# Side-chain replacements in a nanobody against a DUF2116 zinc-ribbon protein

The surface covered by the nanobody consisted mainly of β-strands bearing valine, isoleucine and aromatic side chains, bordered by polar and acidic loops and a helical tyrosine. It belonged to a DUF2116 family Zn-ribbon domain-containing protein from Flavobacteriia. All structures and binding outcomes described here were computed, and none was measured experimentally.

Target sequence: MSSICKNCGTVIRGRVDKKYCDDSCRSSYHNNKYGDVTRTMRSTHRLLRRNWKILSHYYNNGATEVSYGLLHSEGFIPEYVTGVIVNESTVKYRCYEYTFEIDNEGCIHIDAGYEGY

Starting nanobody sequence: QVQLQESGGGSVQPGGSLTLSCAASGYTGLFFTVGWFRQAPGKENEGVAAILVNLGVTTYADSVKGRFTISRDNAKDTVYLRMNSLKPEDTAIYYCASKNLPNLSLGGFDYWGQGTQVTVSS

Computed backbone of the complex, before any changes:
């Protein structure tokens, strides 16, 4: 009696209830099945962490008002945030403990704290 | 290159309705703001409404709250201004404008359409 590996399609010798050749085939099957969402999550986390590092750097060095163009040239992507706070005609963006606004002159204003969660 | 084209202007009686359209193209990035502005004869240009297009978040001038609605289509290519309960005071040239700054302030718009006339007359 034999079964077929779910990952590679090779005949598995031994137990009839075995679904994979080995741990390598099992891992490959799961990576293929869930790989797209895992890759997206990792990519999103990388962008959020980059934004966080940039905000953290400027805030902690006392430069809480910085041009968007400068931050953008360093890889800041304001579309990747952990929250949006909307009050009437104002929009604040949150990246973990930092909040920022972008004014009409293209300056980013950075603040810190978990206020408004 | 951002390009804006208004349409839907015309004449209507007081209490009537019109919907303006702004076909917008050429933006880069995921966040941009589109607004509607108006200029009546002898008056300053006035912000009417704005939408942060990707988020769908909106703001309105006090003079139009409850009567006007700004929205966008699912493809995010077109922004609309639905104007209800129109008054003679709403008579103006209406302009579509955009900015690549993701805030809802009714100022700081860089790109402008040519305008469309709205006339509300008894």
């Amino acid at each position: 009696m034999s079964s077929i590996c779910k990952n590679c399609g090779t005949v598995i010798r031994g137990r009839v209830d075995k679904k994979y050749c080995d741990d390598s085939c099992r891992s490959s099957y799961h990576n293929n099945k869930y790989g797209d969402v895992t890759r997206t999550m990792r990519s999103t986390h990388r962008l959020l962490r980059r934004n966080w590092k940039i905000l953290s750097h400027y805030y902690n060095n006392g430069a809480t008002e910085v041009s968007y163009g400068l931050l953008h040239s360093e890889g800041f992507i304001p579309e990747y945030v952990t929250g949006v706070i909307v009050n009437e005609s104002t929009v604040k963006y949150r990246c973990y403990e930092y909040t920022f606004e972008i004014d009409n002159e293209g300056c980013i204003h950075i603040d810190a704290g978990y206020e408004g969660y | 290159q951002v390009q804006l084209q208004e349409s839907g202007g015309g004449s209507v009686q007081p209490g009537g309705s019109l919907t303006l359209s702004c076909a917008a193209s050429g933006y880069t990035g995921l966040f941009f703001t589109v607004g509607w502005f108006r200029q009546a004869p002898g008056k300053e240009n006035e912000g009417v409404a704005a939408i942060l297009v990707n988020l769908g978040v909106t703001t309105y001038a006090d003079s139009v709250k409850g009567r006007f609605t700004i929205s966008r289509d699912n493809a995010k290519d077109t922004v609309y201004l639905r104007m209800n309960s129109l008054k003679p005071e709403d008579t103006a040239i209406y302009y579509c404008a955009s900015k690549n700054l993701p805030n809802l302030s009714l100022g700081g718009f860089d790109y402008w359409g040519q305008g469309t006339q709205v006339t509300v007359s008894s």

Initially, the binder's CDR1 loop lay against target Pro78, Glu79 and Tyr93, its CDR2 against Val84, Val86 and Ser89, and its CDR3 against Val91, Tyr93, Ile102 and Asn104. Numbering runs sequentially along each chain and follows no antibody scheme. Each mutant was made from, and compared with, the best design so far, termed the incumbent.

## L52E, L104M and G107N

In the starting binder, Leu52 grazed target Val91 and Tyr93, Leu104 rested on Val91, and the Gly107 backbone hydrogen-bonded to target Asn104. Replacing all three gave a poorer predicted binder, which the model could not place reliably. A carboxylate beside hydrophobic strand residues may have been costly, although its effect was not isolated.

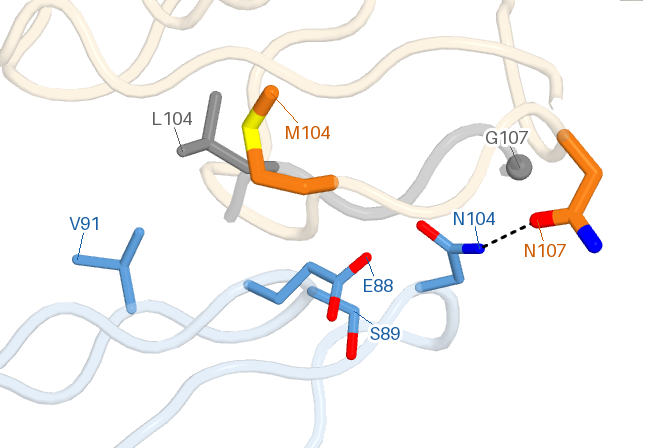
L104M and G107N near target Glu88, Ser89, Val91 and Asn104, with old side chains in gray, new ones in orange and target residues in blue. The close-ups each come from a single predicted structure, whose polar contacts are dashed; the text goes by what most predictions agree on, which may be fewer bonds.

## L101N

Leu101 of CDR3, which lay against target Asn104, was exchanged for the similarly sized but polar asparagine. The mutant scored below the incumbent. No dependable pose emerged, but the result suggested that a nonpolar side chain mattered here.

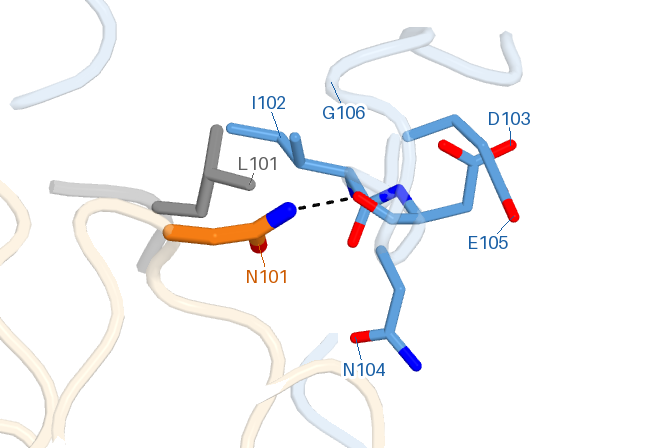
L101N beside the target segment from Ile102 to Gly106.

## L30Y

Binder Leu30 touched target Glu79 and hydrogen-bonded to it through the backbone. With tyrosine in its place, predicted binding was about the same, and the incumbent was kept. The ring reached target Ile77 as well as Glu79, and binder Leu52 settled against target Val91, but binder Phe31 lost its backbone bond to Glu79. These gains and losses may have cancelled.

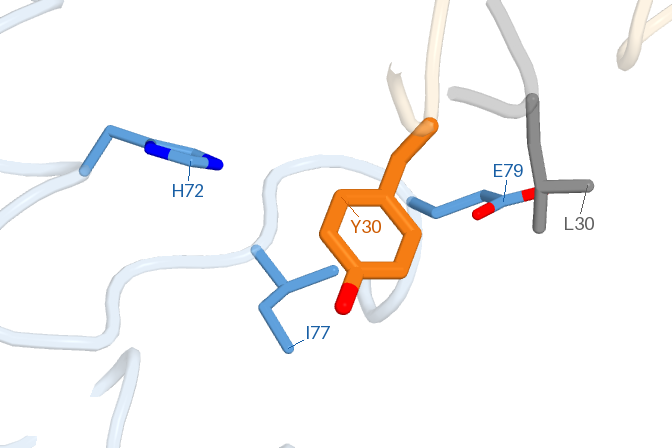
L30Y with target His72, Ile77 and Glu79.

## L30M

The same leucine beside target Glu79 was next changed to methionine. This replacement was computed to be neutral and was not retained. Methionine preserved the leucine's interactions, while binder Leu52 again met target Val91. Position 30 thus appeared to tolerate hydrophobic side chains of different shapes.

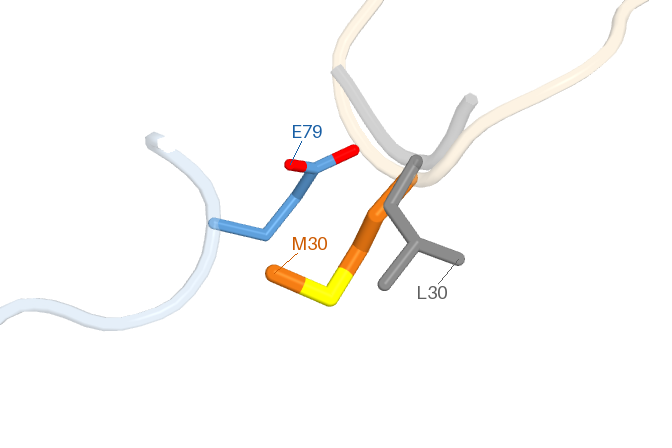
L30M next to target Glu79.

## P102K, N103R and L104I

Three consecutive CDR3 residues were replaced together. Pro102 had contacted target Tyr93 and Ile102, Asn103 had hydrogen-bonded to target Asn104 and the Ile102 backbone, and Leu104 had covered target Val91. By the model, the mutant was less likely to bind, and its position was uncertain. Two long, cationic side chains plausibly suited this largely nonpolar patch poorly.

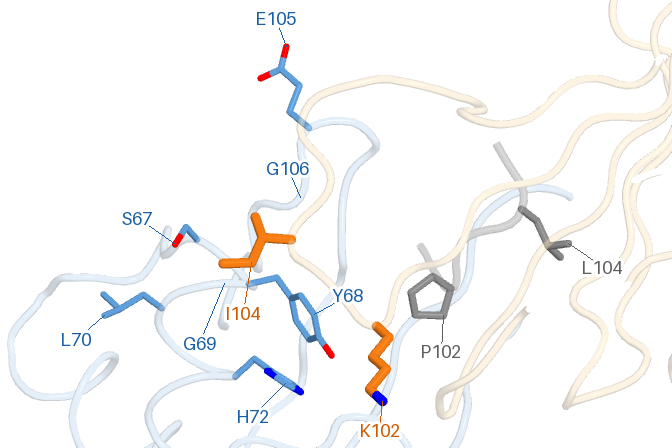
L104I and P102K superposed on the earlier pose, with target residues including Tyr68, His72 and Glu105.

## G29N, T58K and L101R

Binder Gly29 and Thr58 only brushed target Glu79 and Glu88, respectively, whereas Leu101 leaned on target Asn104. Their joint replacement was computed to be unfavorable and yielded no trustworthy complex. Loss of the nonpolar Leu101 would be consistent with L101N, although either of the other changes could have contributed.

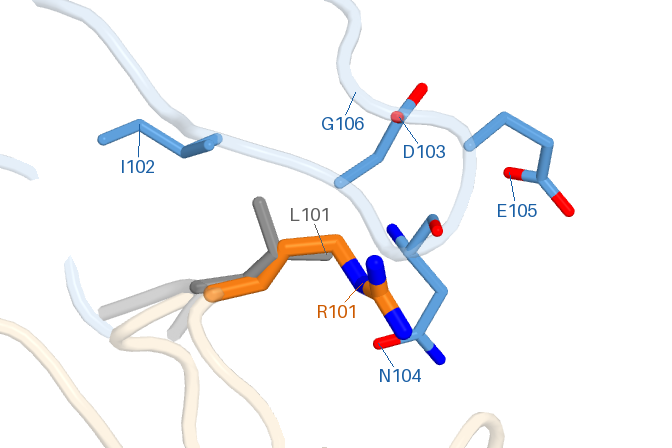
L101R alongside target residues Ile102 to Gly106.

## F31N, L104I and G107S

This mutant altered binder Phe31, which lay against target Pro78, Glu79 and Tyr93, together with Leu104 on target Val91 and Gly107 at target Asn104. It scored level with the incumbent, which stayed in place.

Asn31 kept Pro78 and Glu79 as neighbors but lost Tyr93, and the CDR1 backbone bonds to Glu79 disappeared. Meanwhile, Ile104 spread across target Ser89, Thr90 and Val91, Ser107 hydrogen-bonded to Asn104, and binder Pro102 reached target Tyr68. Broader CDR3 packing may have offset the losses in CDR1.

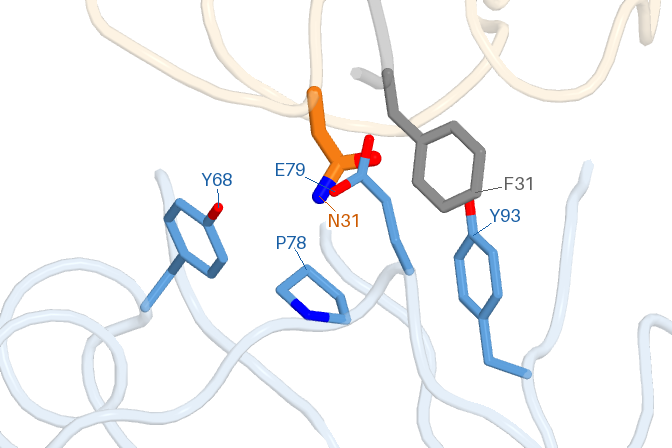
F31N among target Tyr68, Pro78, Glu79 and Tyr93.

## T59V

Thr59 of CDR2, in contact with target Ser89, became valine, which has a methyl group in place of the hydroxyl. The mutant was about as likely to bind, by the model, and was set aside. Val59 still touched Ser89, suggesting that the hydroxyl was dispensable. The CDR1 backbone bonds to target Glu79 and the contact of binder Leu55 with target Val84 were lost without evident cost.

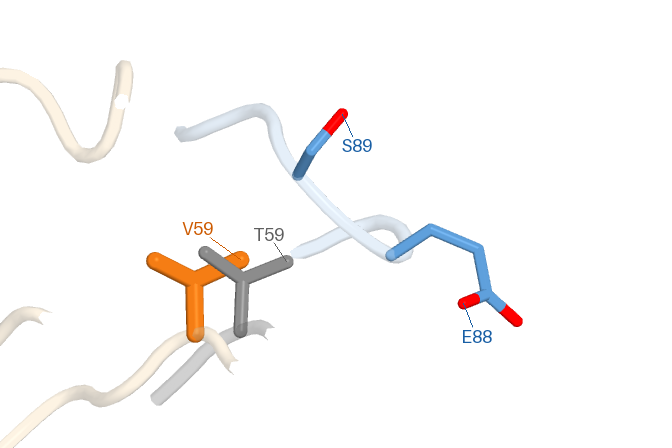
T59V beside target Glu88 and Ser89.

## V57G, K99L and L104S

Binder Val57 and Leu104 sat on target Val86 and Val91, respectively, and Lys99 donated a hydrogen bond to target Asn104. The triple mutant scored below the incumbent and had no well-defined binding mode. Stripping hydrophobic cover from the strands while removing a hydrogen-bond donor offered a likely explanation, but the effects could not be separated.

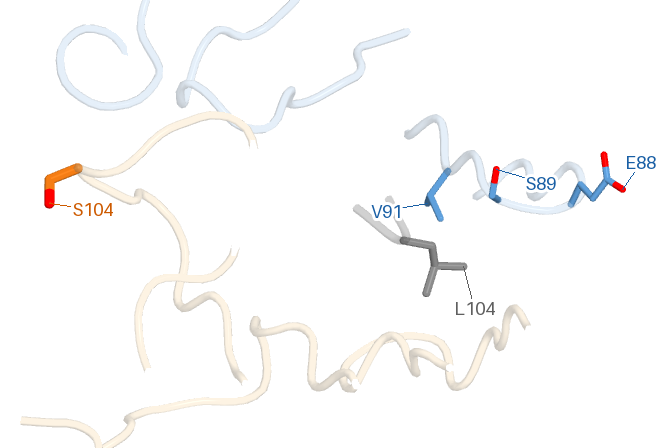
L104S overlaid on the earlier pose, near target Glu88, Ser89 and Val91.

## L55F, N103L and L104I

Before replacement, binder Leu55 touched target Val84, Asn103 hydrogen-bonded to target Ile102 and Asn104, and Leu104 met target Val91. The combination was a poorer predicted binder, with no reliable placement. Because L104I had also occurred in a neutral mutant, suspicion fell more on the added bulk at position 55 or the lost amide at 103.

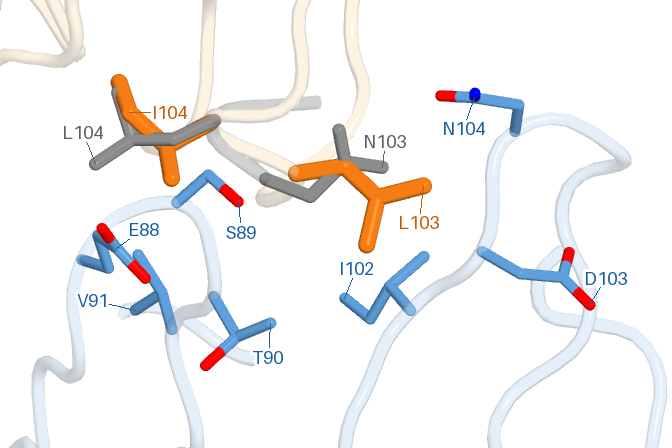
N103L and L104I mapped onto the earlier pose, with target Glu88 to Val91 and Ile102 to Asn104.

## T59R, L101N and S105Q

Binder Thr59 contacted target Ser89, while Leu101 and Ser105 met target Asn104 through packing and a hydrogen bond, respectively. Changing them together was computed to be unfavorable, and the new contacts could not be assigned. L101N had been detrimental alone and may have sufficed to explain the result.

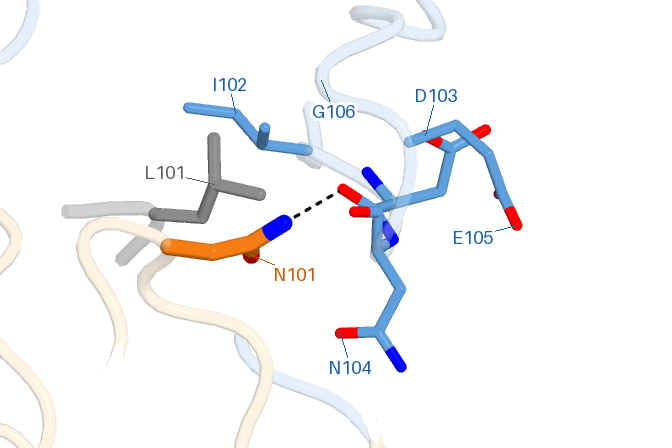
L101N with target Ile102, Asp103, Asn104, Glu105 and Gly106.

## L30F, T33V and S105Q

Of these binder residues, Leu30 adjoined target Glu79, Thr33 had no persistent target contact, and Ser105 hydrogen-bonded to target Asn104. The mutant scored above the starting design and became the incumbent, carrying all three replacements forward.

Phe30 lay against Glu79, although the CDR1 backbone bonds to that residue were lost. The longer Gln105 both hydrogen-bonded to Asn104 and packed against it. This added packing may have helped, as might an indirect effect of Val33 on loop shape, but no single replacement could be credited.

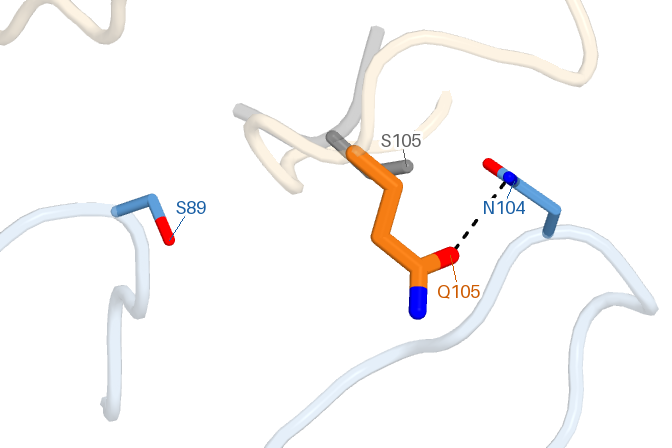
S105Q near target Ser89 and Asn104.

## P102G

Binder Pro102, which nestled against target Tyr93 and Ile102 and bonded to Tyr93 through its backbone, was reduced to glycine. The result was a better predicted binder and was adopted as the incumbent.

Gly102 kept the backbone bond. Binder Phe31 now reached target Tyr68 and Ile102 instead of Glu79, and Phe30 gained target Pro78, while the Gln105 packing and Gly107 bond at target Asn104 lapsed. Removing the proline ring probably made room for the CDR1 aromatics to settle onto the hydrophobic surface.

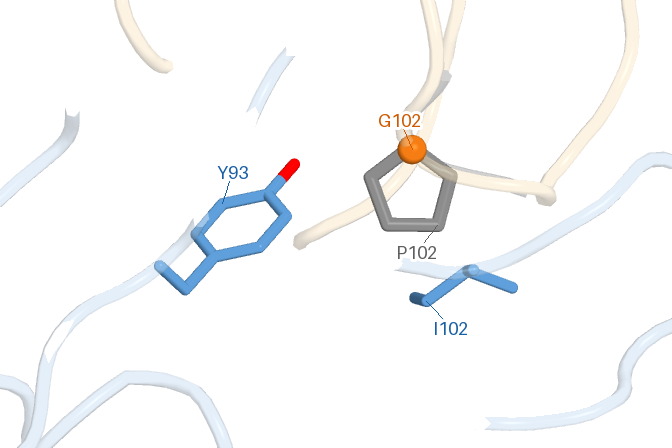
P102G with target Tyr93 and Ile102.

## F30P

Proline was introduced in place of binder Phe30, which by then contacted target Pro78, Glu79 and Tyr93. This mutant scored far below the incumbent and could not be positioned with confidence. Since leucine, methionine and tyrosine had been accommodated in earlier designs, the likely causes were proline's short reach and its constraint on the backbone.

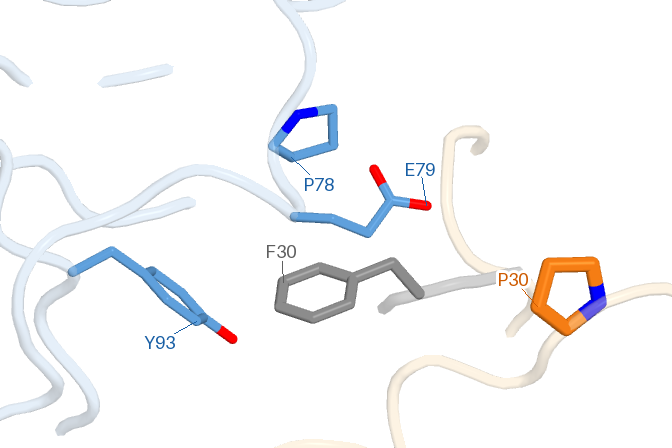
F30P superposed on the earlier pose, beside target Pro78, Glu79 and Tyr93.

## N54R

Asn54 of CDR2, which made no lasting contact with the target, was replaced by arginine. By the model, the mutant was far more likely to bind, and it became the incumbent.

Arg54 formed a salt bridge with target Glu79, presumably because it supplied both the length and the charge that asparagine lacked. Packing also extended, with binder Phe31 reaching target Ile108, Leu55 reaching Tyr93 and Leu101 reaching Tyr68. In exchange, Leu101 left target Asn104, and the earlier hydrogen bonds from binder Gly102 to Tyr93 and from binder Asn103 to Asn104 were lost.

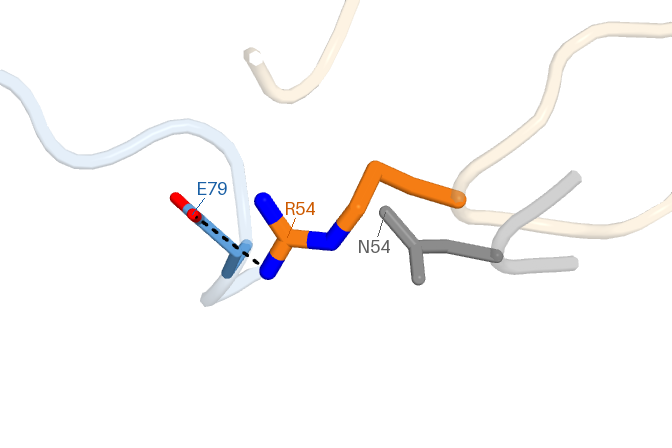
N54R and target Glu79.

## R54L

Binder Arg54, the salt-bridge partner of target Glu79, was then changed to leucine. The replacement was computed to be strongly unfavorable, and arginine was retained. No credible pose remained. With both asparagine and leucine faring much worse, the position appeared to reward a long, positively charged side chain.

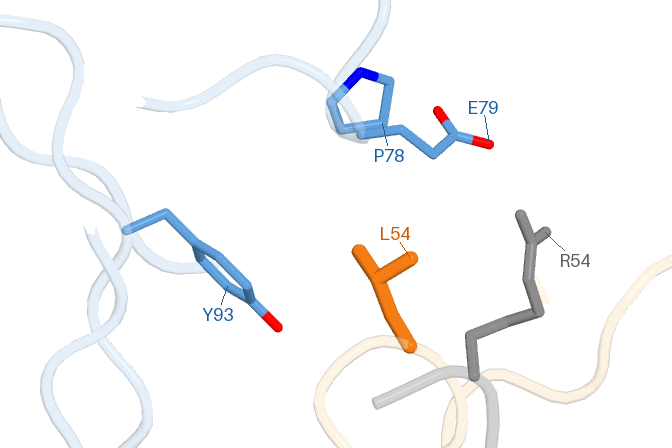
R54L overlaid on the earlier pose, with target Pro78, Glu79 and Tyr93.

## L30F, T33V, N54R, P102G and S105Q combined

The best design overall carried these five replacements. It was a far better predicted binder than the starting nanobody, and its interface was modelled with confidence.

Final nanobody sequence: QVQLQESGGGSVQPGGSLTLSCAASGYTGFFFVVGWFRQAPGKENEGVAAILVRLGVTTYADSVKGRFTISRDNAKDTVYLRMNSLKPEDTAIYYCASKNLGNLQLGGFDYWGQGTQVTVSS

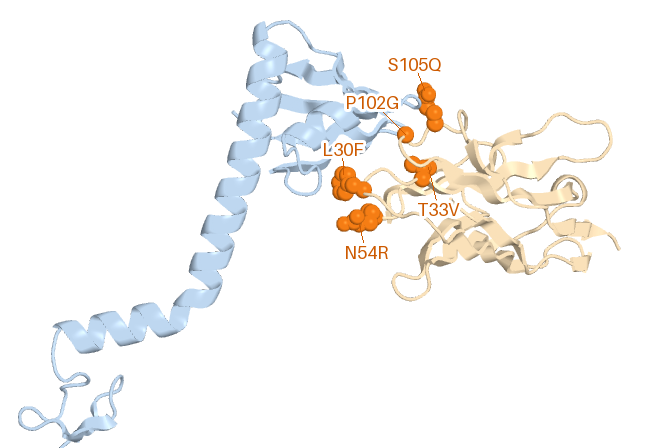
The whole final complex, with the target in pale blue, the binder in pale orange and side chains that differ from the start as orange spheres.

The predictions favored a hydrophobic center with a complementary charge at its edge. Binder Phe30 and Phe31 covered target Pro78 and Tyr93, with Phe31 extending to Tyr68, Ile102 and Ile108, and glycine at binder position 102 apparently left room for them. Arg54 supplied the long cation opposite target Glu79.

Aliphatic side chains carried much of the remaining interface: binder Leu55, Val57 and Leu104 lay on target Val84, Val86 and Val91, and Leu101 on target Tyr68, Ile102 and Gly106. Binder position 59 accepted threonine or valine against target Ser89. Target Asn104 was met by hydrogen bonds from binder Lys99 and the backbones of Asn103 and Gly107. Val33 and Gln105 were supported only as part of a group.

The predictions argued most directly against proline at binder position 30, asparagine at 101, and shorter, uncharged residues at 54. With less certainty, because the replacements came in combination, they also disfavored placing charges against the hydrophobic strands or trimming away the side chains that covered them.